Mutations in a minibinder against a CheX-like domain protein

The target is the chemotaxis phosphatase CheX-like domain-containing protein from Aliidongia.

Target sequence: MSDLGITTEEAIDLAIEVWRGFLGVELVPRFDEPAHEPPESSVSGCVTLKGAWYGGIIVTLPGSLGVMVTRSVLALDDPQPEDVQDVVGELANMMAGRLKHQLPPDTQISLPMVATGDHFHLSIPGARVAMELDFAVEETPLRIRFIKVEQS

Starting binder sequence: SAPPTFYVKDPEIGIPVLISFKDEDKPVRVTLRGSVPEDGKVYLVVYDEDGEEYYAPAEDVVEVSLLL

Predicted starting complex, target first:
């Protein structure tokens, strides 16, 4: 068992279910991920958790994928940056909410923060990556990280 | 490359963060409310620990760490 209260397989299944249900896309797990930075600007949604453990979930998509899924979810031909930010934030929120339901009931999640761009990093002070899941949607890579603070 | 932009769901409340800027040794502790464009640049809208609202250049951001 991972120290997050769910196994890697459970986290993969959770992600696949949220992405299918909310975005209408199929995630394909990648087990031999290359160590590289994305070739384009990305959009990341982050939600923190407090309770059973302290940390967060960070969902990172290439910008082009963010636009694609937003177009589908909101039925918009030309979504604005704010629309993409709303959808990515809700995706992170739904991931965290599904995880919360598998954890003790005093687990709290934050409202999402969404960042767009490159050449900067999102984190939580003192956190390490406890689980990193790599997926593809129609060959476009994306990453979901579960980060955890070990000092309490 | 384009400067980063930040979206905060409830900007009236904001999110407590540490921000590291390029060419600065220490991160700053602020409440992030979002970002705004001005003259082709992007600025973070932040609220410091003394309750003062500040605008900081987004192009200088290296790291944002969410405080629990």
């Amino acid at each position: 068992m991972s120290d997050l209260g769910i196994t890697t397989e459970e986290a993969i299944d959770l992600a696949i279910e949220v992405w299918r249900g909310f975005l209408g896309v199929e995630l394909v797990p990648r087990f031999d991920e290359p160590a590289h930075e994305p070739p384009e600007s990305s959009v990341s949604g982050c939600v923190t958790l407090k309770g059973a453990w302290y940390g967060g979930i960070i969902v990172t998509l290439p910008g082009s994928l963010g636009v694609m899924v937003t177009r589908s979810v909101l039925a918009l031909d030309d979504p604005q940056p704010e629309d993409v930010q709303d959808v990515v934030g809700e995706l992170a929120n739904m991931m965290a909410g599904r995880l919360k339901h598998q954890l003790p009931p005093d687990t709290q999640i934050s409202l999402p923060m969404v960042a767009t761009g490159d050449h900067f990093h999102l984190s939580i002070p003192g956190a390490r990556v406890a689980m990193e899941l790599d997926f593809a949607v129609e060959e476009t890579p994306l990453r979901i990280r579960f980060i955890k603070v070990e000092q309490s | 490359s384009a400067p980063p932009t930040f979206y905060v769901k409830d900007p009236e409340i904001g999110i407590p963060v540490l921000i590291s800027f390029k060419d600065e040794d220490k991160p700053v502790r602020v409440t992030l409310r979002g970002s705004v464009p001005e003259d082709g640049k992007v600025y973070l809208v932040v609220y410091d620990e003394d309750g003062e609202e500040y605008y900081a250049p987004a192009e200088d951001v290296v790291e944002v760490s969410l405080l629990l």

Nothing here was tested in the laboratory, and all structures and effects on binding are computed predictions.

Design 1 introduces S65G in the binder's C-terminal strand, where the serine rests against target I124 and P125. Predicted binding is improved, and this design becomes the incumbent. The glycine only grazes target S123 and P125, and binder T5 loses its hydrogen bond to target Q85. The contacts do not explain the gain, although glycine may let the strand settle more easily.

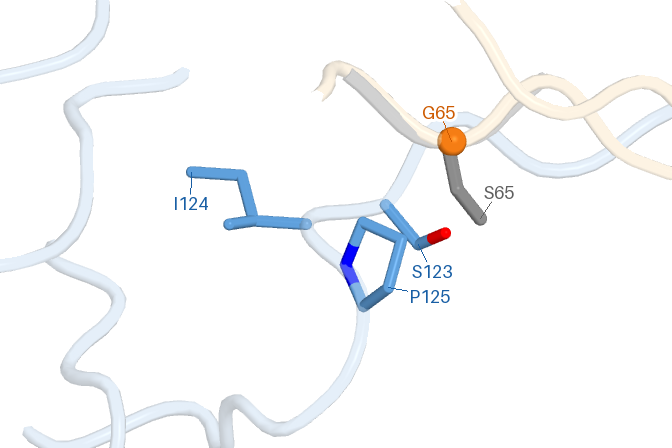
S65G near target S123, I124 and P125, with the old side chain in gray, the new one in orange and target residues in blue. Dashes in these pictures mark polar contacts in a single prediction; the description keeps to bonds found in a majority of the models.

Design 2 adds I15T/L68I. Binder I15, in the second strand, touches target M113, and the terminal L68 lies against target T48, Y54 and I124. The pair is predicted to be beneficial and is kept. T15 retains the methionine contact, while I68 also reaches target K50 and G55. Isoleucine may fit this patch more fully, but neither mutation is tested alone.

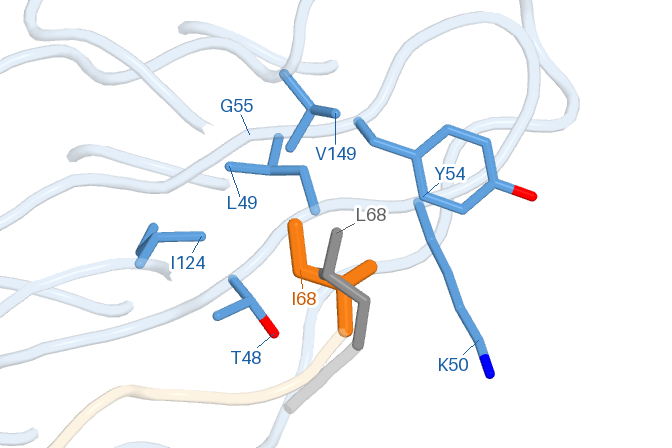
L68I with target T48, K50, Y54, G55 and I124.

Design 3 makes V8Y in the binder's first strand, at a valine that just brushes target P112 and M113. The predicted effect is negative, so the incumbent stands. The tyrosine leans on target M113, but binder T15 loses that contact and binder K9 loses its backbone hydrogen bond to target P112. The bulky ring probably crowds its neighbours.

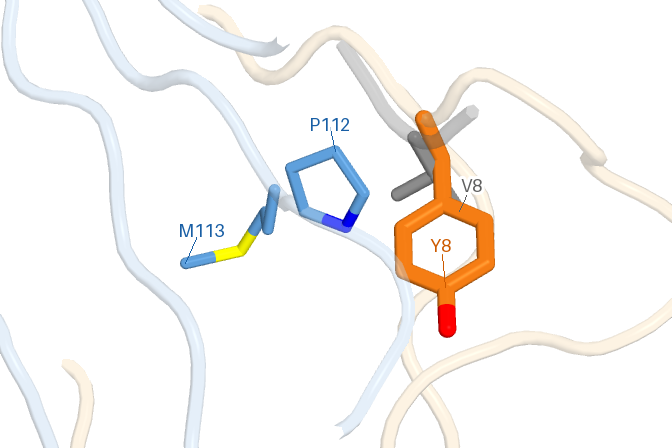
V8Y beside target P112 and M113.

Design 4 carries L66V. The leucine, in the C-terminal strand, contacts target C46, M113 and I124 and forms a backbone hydrogen bond with target S123. This design is superior by the score and replaces the incumbent. Valine keeps only C46 and the backbone bond. Elsewhere, binder T5 regains its bond to target Q85, and binder K9 forms a salt bridge with target D86. The preference of β-branched residues for strands may outweigh the lost packing.

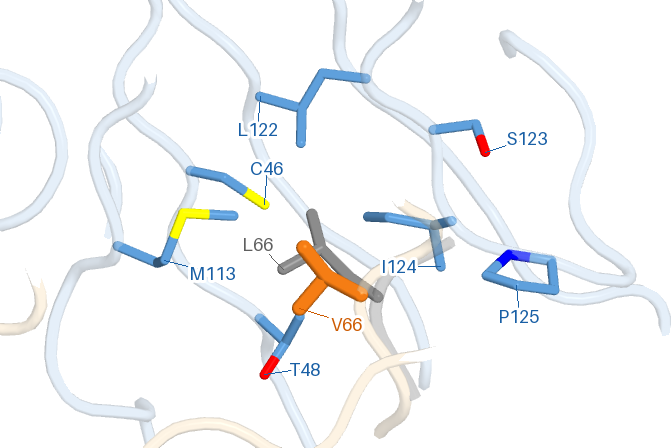
L66V among target C46, M113, S123 and I124.

Design 5 tests V62P, where the binder's C-terminal strand pairs its backbone with target H121. The mutation is predicted to impair binding and is dropped. The backbone bond persists, so the contacts offer no explanation. Proline has a constrained backbone and no amide hydrogen, which may suit this strand poorly.

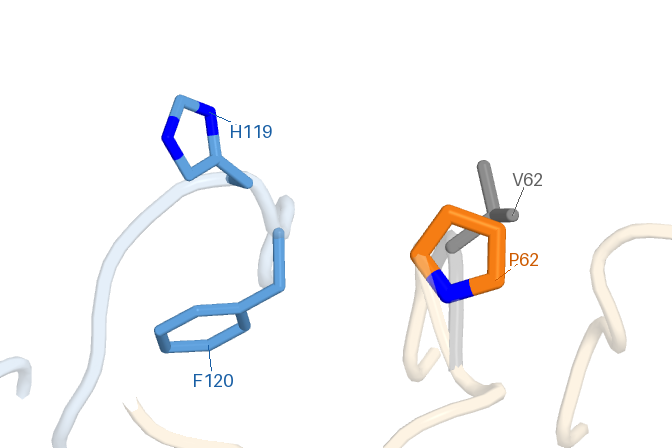
V62P near target H119 and F120.

Design 6 makes T5V in the first strand. The threonine hydrogen-bonds to target Q85 and pairs its backbone with target T116. Predicted binding is reduced, and the incumbent is retained. Valine preserves the pairing but has no hydroxyl for Q85. The salt bridge from binder K9 to target D86 also disappears, as does a contact between binder L32 and target M113. These losses together may account for the decline.

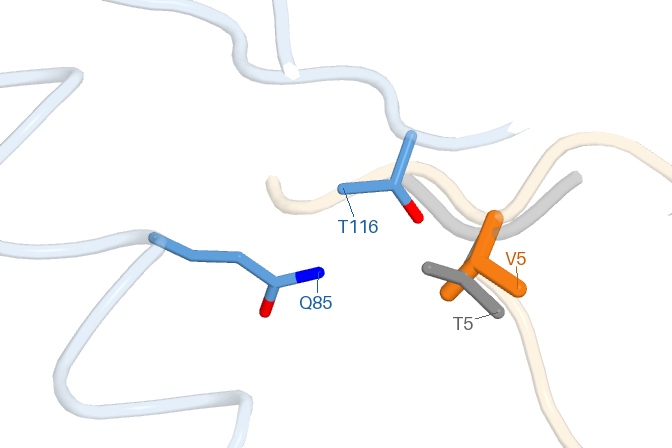
T5V with target Q85 and T116.

Design 7 combines T5A/I68L, changing the threonine bonded to target Q85 and the isoleucine spread over target T48, K50, Y54, G55 and I124. It is inferior by the score and is not kept. A5 retains only the backbone pairing with target T116, and the K9 salt bridge is again lost. L68 holds target T48 and Y54 and gains V149, but gives up the rest. Either mutation could be responsible.

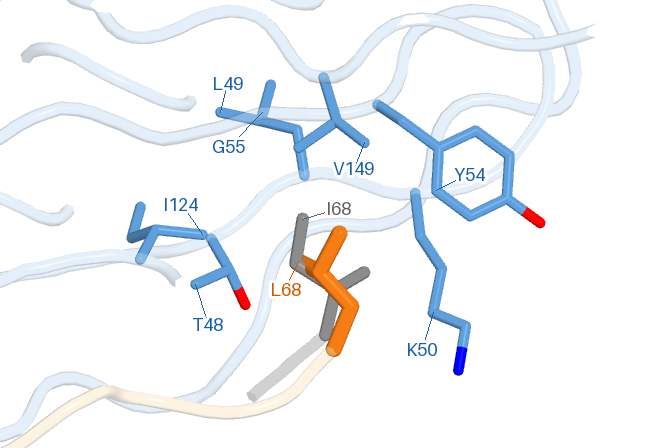
I68L with target T48, K50, Y54, G55, I124 and V149.

Design 8 introduces A2N/Y7K. Binder A2, in the N-terminal loop, skims target D118. Binder Y7, in the first strand, lies against target Q85, D86 and V114, with a hydrogen bond to D86 and backbone pairing to V114. The predicted effect is positive, and both mutations enter the incumbent. N2 remains marginal, while K7 keeps the pairing and takes over the salt bridge to target D86 from binder K9. Lysine may be better placed here to meet the acidic side chain, though its effect is not isolated.

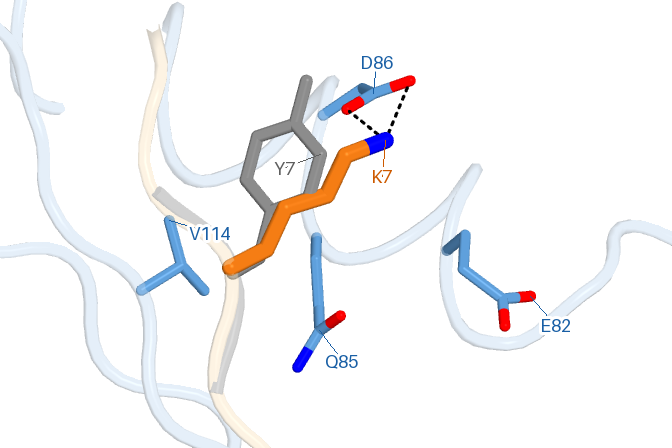
Y7K with target E82, Q85, D86 and V114.

Design 9 carries T5V/I13R/V62P. Binder T5 bonds to target Q85 and T116, I13 sits in a loop without lasting target contact, and V62 pairs with target H121. The combination is predicted to be deleterious and is discarded. V5 reaches target Q85 through its backbone, R13 finds no partner and P62 keeps its pairing. Binder N2 gains hydrogen bonds to target D118, while binder K7 loses packing against target D86. The proline, unfavorable alone, is a plausible contributor.

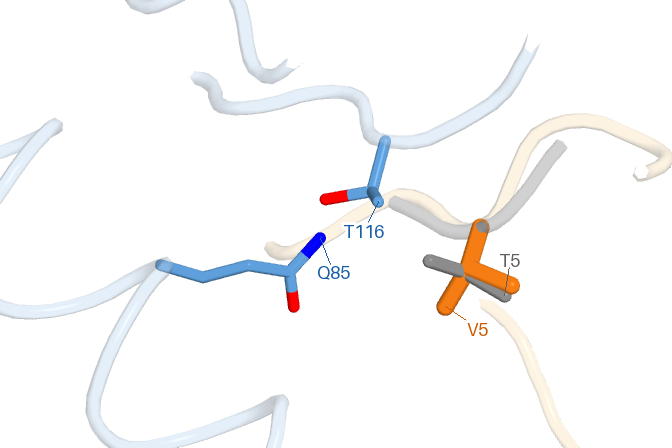
T5V beside target Q85 and T116.

Design 10 makes K9A in the loop after the first strand, where the lysine touches target L111 and P112 and bonds to the P112 backbone. The mutation is predicted to be neutral, and the incumbent stays. Alanine preserves all these contacts, suggesting that the long side chain is dispensable once K7 engages target D86.

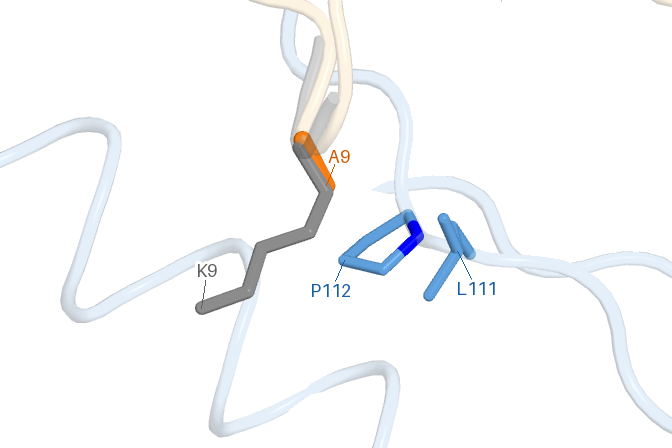
K9A next to target L111 and P112.

Design 11 combines T5V/K9A/L44A. Binder T5 bonds to target Q85 and T116, K9 meets target L111 and P112, and L44, in the fourth strand, has no persistent target contact. Predicted binding is improved, and all three are carried forward. V5 bonds to both partners through its backbone, A9 keeps the lysine's contacts and A44 stays off the interface. Binder N2 gains hydrogen bonds to target D118, while binder F6 loses target M113 and F120. The new bonds may help, but they also arose in design 9, so the contacts leave the gain unexplained. L44A, never tested alone, might act through the binder's fold.

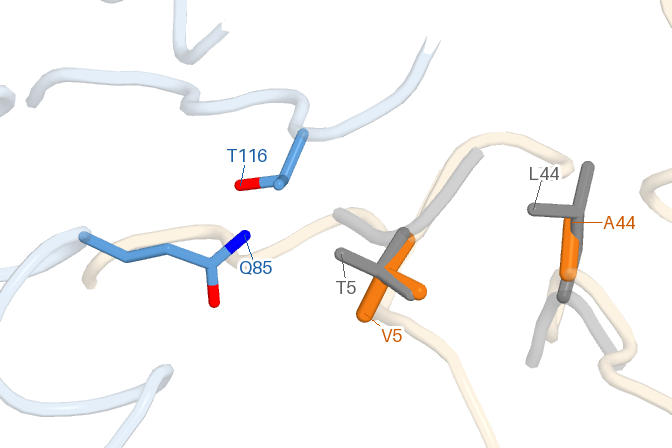
T5V and L44A, shown with target Q85 and T116.

Design 12 tests F6G in the first strand, where the phenylalanine rests on target A115. Predicted binding is sharply reduced, and the mutation is rejected. Glycine makes only a glancing contact with target V114, and binder L32 and I68 lose target M113 and V149, respectively. Removing the ring probably leaves a cavity and loosens a strand whose neighbouring residues pair with the target.

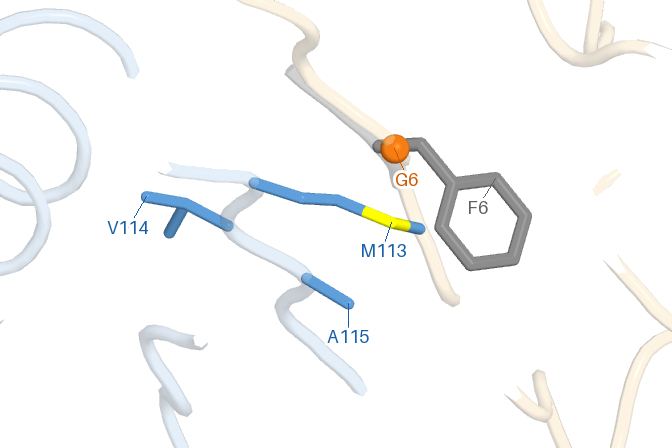
F6G with target M113, V114 and A115.

Design 13 makes V66L/I68D. Binder V66 touches target C46 and pairs with S123, while binder I68 covers target T48, K50, Y54, G55, I124 and V149. The pair is predicted to impair binding, leaving the incumbent in place. L66 adds target T48 and M113, but D68 retains only faint contact with T48 and Y54. A short, charged side chain probably suits this largely uncharged patch poorly, and the return to leucine also undoes a favorable mutation.

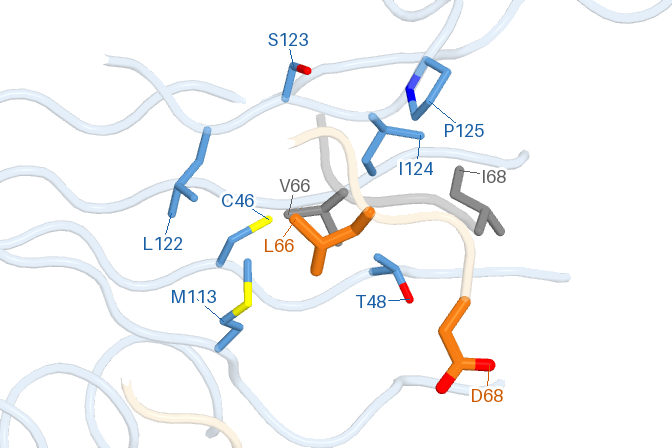
V66L and I68D, shown with target C46, T48, M113, S123 and I124.

Design 14 introduces N2K/K7Y. Binder N2 hydrogen-bonds to target D118 through both backbone and side chain, and binder K7 forms the salt bridge with target D86. The design is far inferior by the score and is set aside. K2 keeps only backbone bonding to D118, Y7 replaces the salt bridge with a hydrogen bond, and binder V5 loses its bond to target Q85. Weaker engagement of both aspartates is a likely cause, though the two effects cannot be separated.

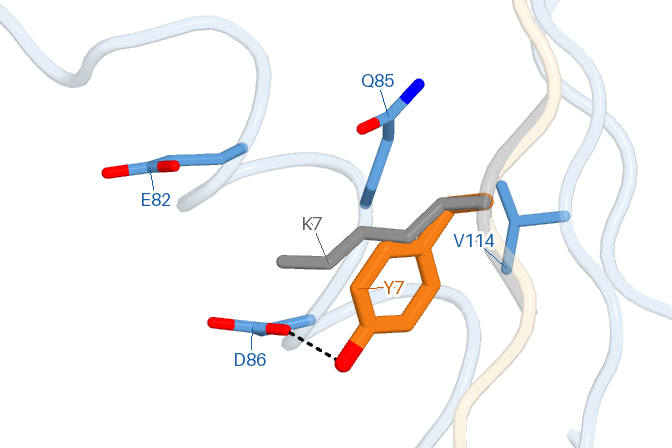
K7Y with target E82, Q85, D86 and V114.

Design 15 carries V61I, in the loop before the C-terminal strand, at a valine on the fringe of target H119 and F120. Predicted binding is unchanged, and valine is retained. Isoleucine is equally peripheral, so its extra carbon apparently finds little to bury.

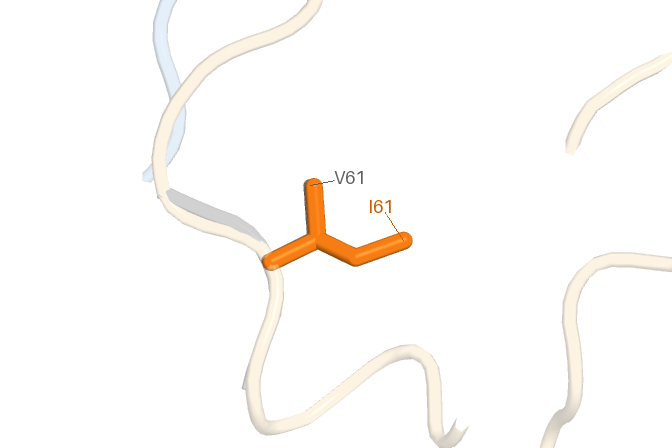
V61I, with no target residue near enough to be drawn.

Design 16 makes L18V in the second strand, where the leucine lightly touches target P125. The predicted effect is neutral, and the incumbent stands. Valine has no stable target contact, suggesting that the leucine's contact contributes little.

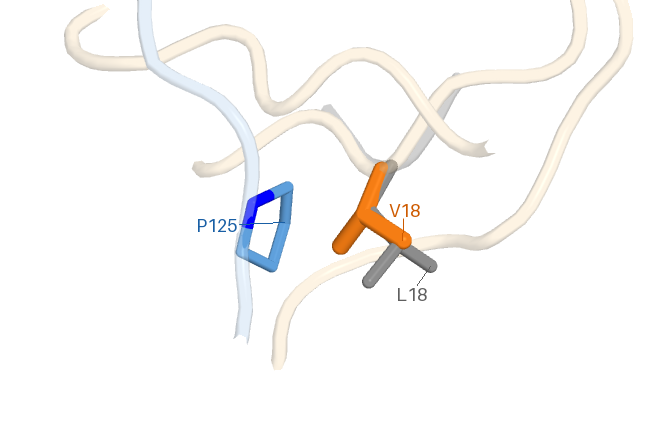
L18V near target P125.

The best design overall is design 11, which carries A2N/T5V/Y7K/K9A/I15T/L44A/S65G/L66V/L68I. Its predicted binding is far better than that of the starting binder, and its interface is modelled with confidence.

Final binder sequence: SNPPVFKVADPEIGTPVLISFKDEDKPVRVTLRGSVPEDGKVYAVVYDEDGEEYYAPAEDVVEVGVLI

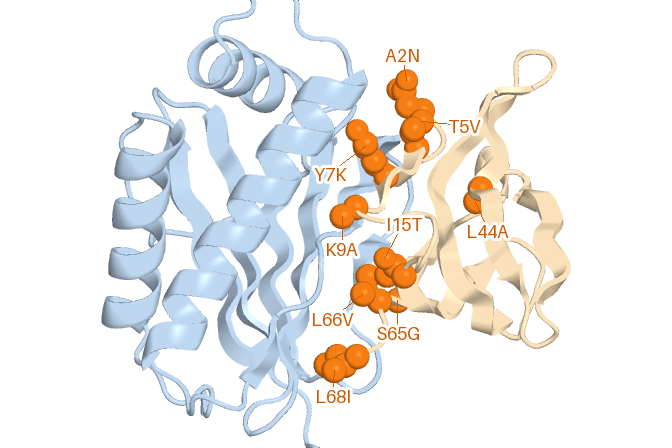
The final complex, with the target in pale blue, the binder in pale orange and side chains that differ from the start as orange spheres.

Against this target, the predictions favor a binder that pairs with two target segments through its backbone. Binder positions 5, 7 and 9 bond to target T116, V114 and P112, and positions 62, 64 and 66 bond to target H121 and S123. The clearest side-chain preferences are phenylalanine over glycine at 6, glycine over serine at 65 and valine over leucine at 66. Evidence from combined mutations supports asparagine at 2 for target D118, lysine at 7 for target D86 and isoleucine at 68 for the patch around target T48, Y54 and I124.

Position 5 depends on context, with threonine preferred in the direct comparison and valine accepted only alongside K9A/L44A. Binder positions 9, 18 and 61 tolerate the substitutions tried. The predictions argue against removing the ring at 6, placing a bulky aromatic at 8 or proline at 62, and probably against an acidic residue at 68.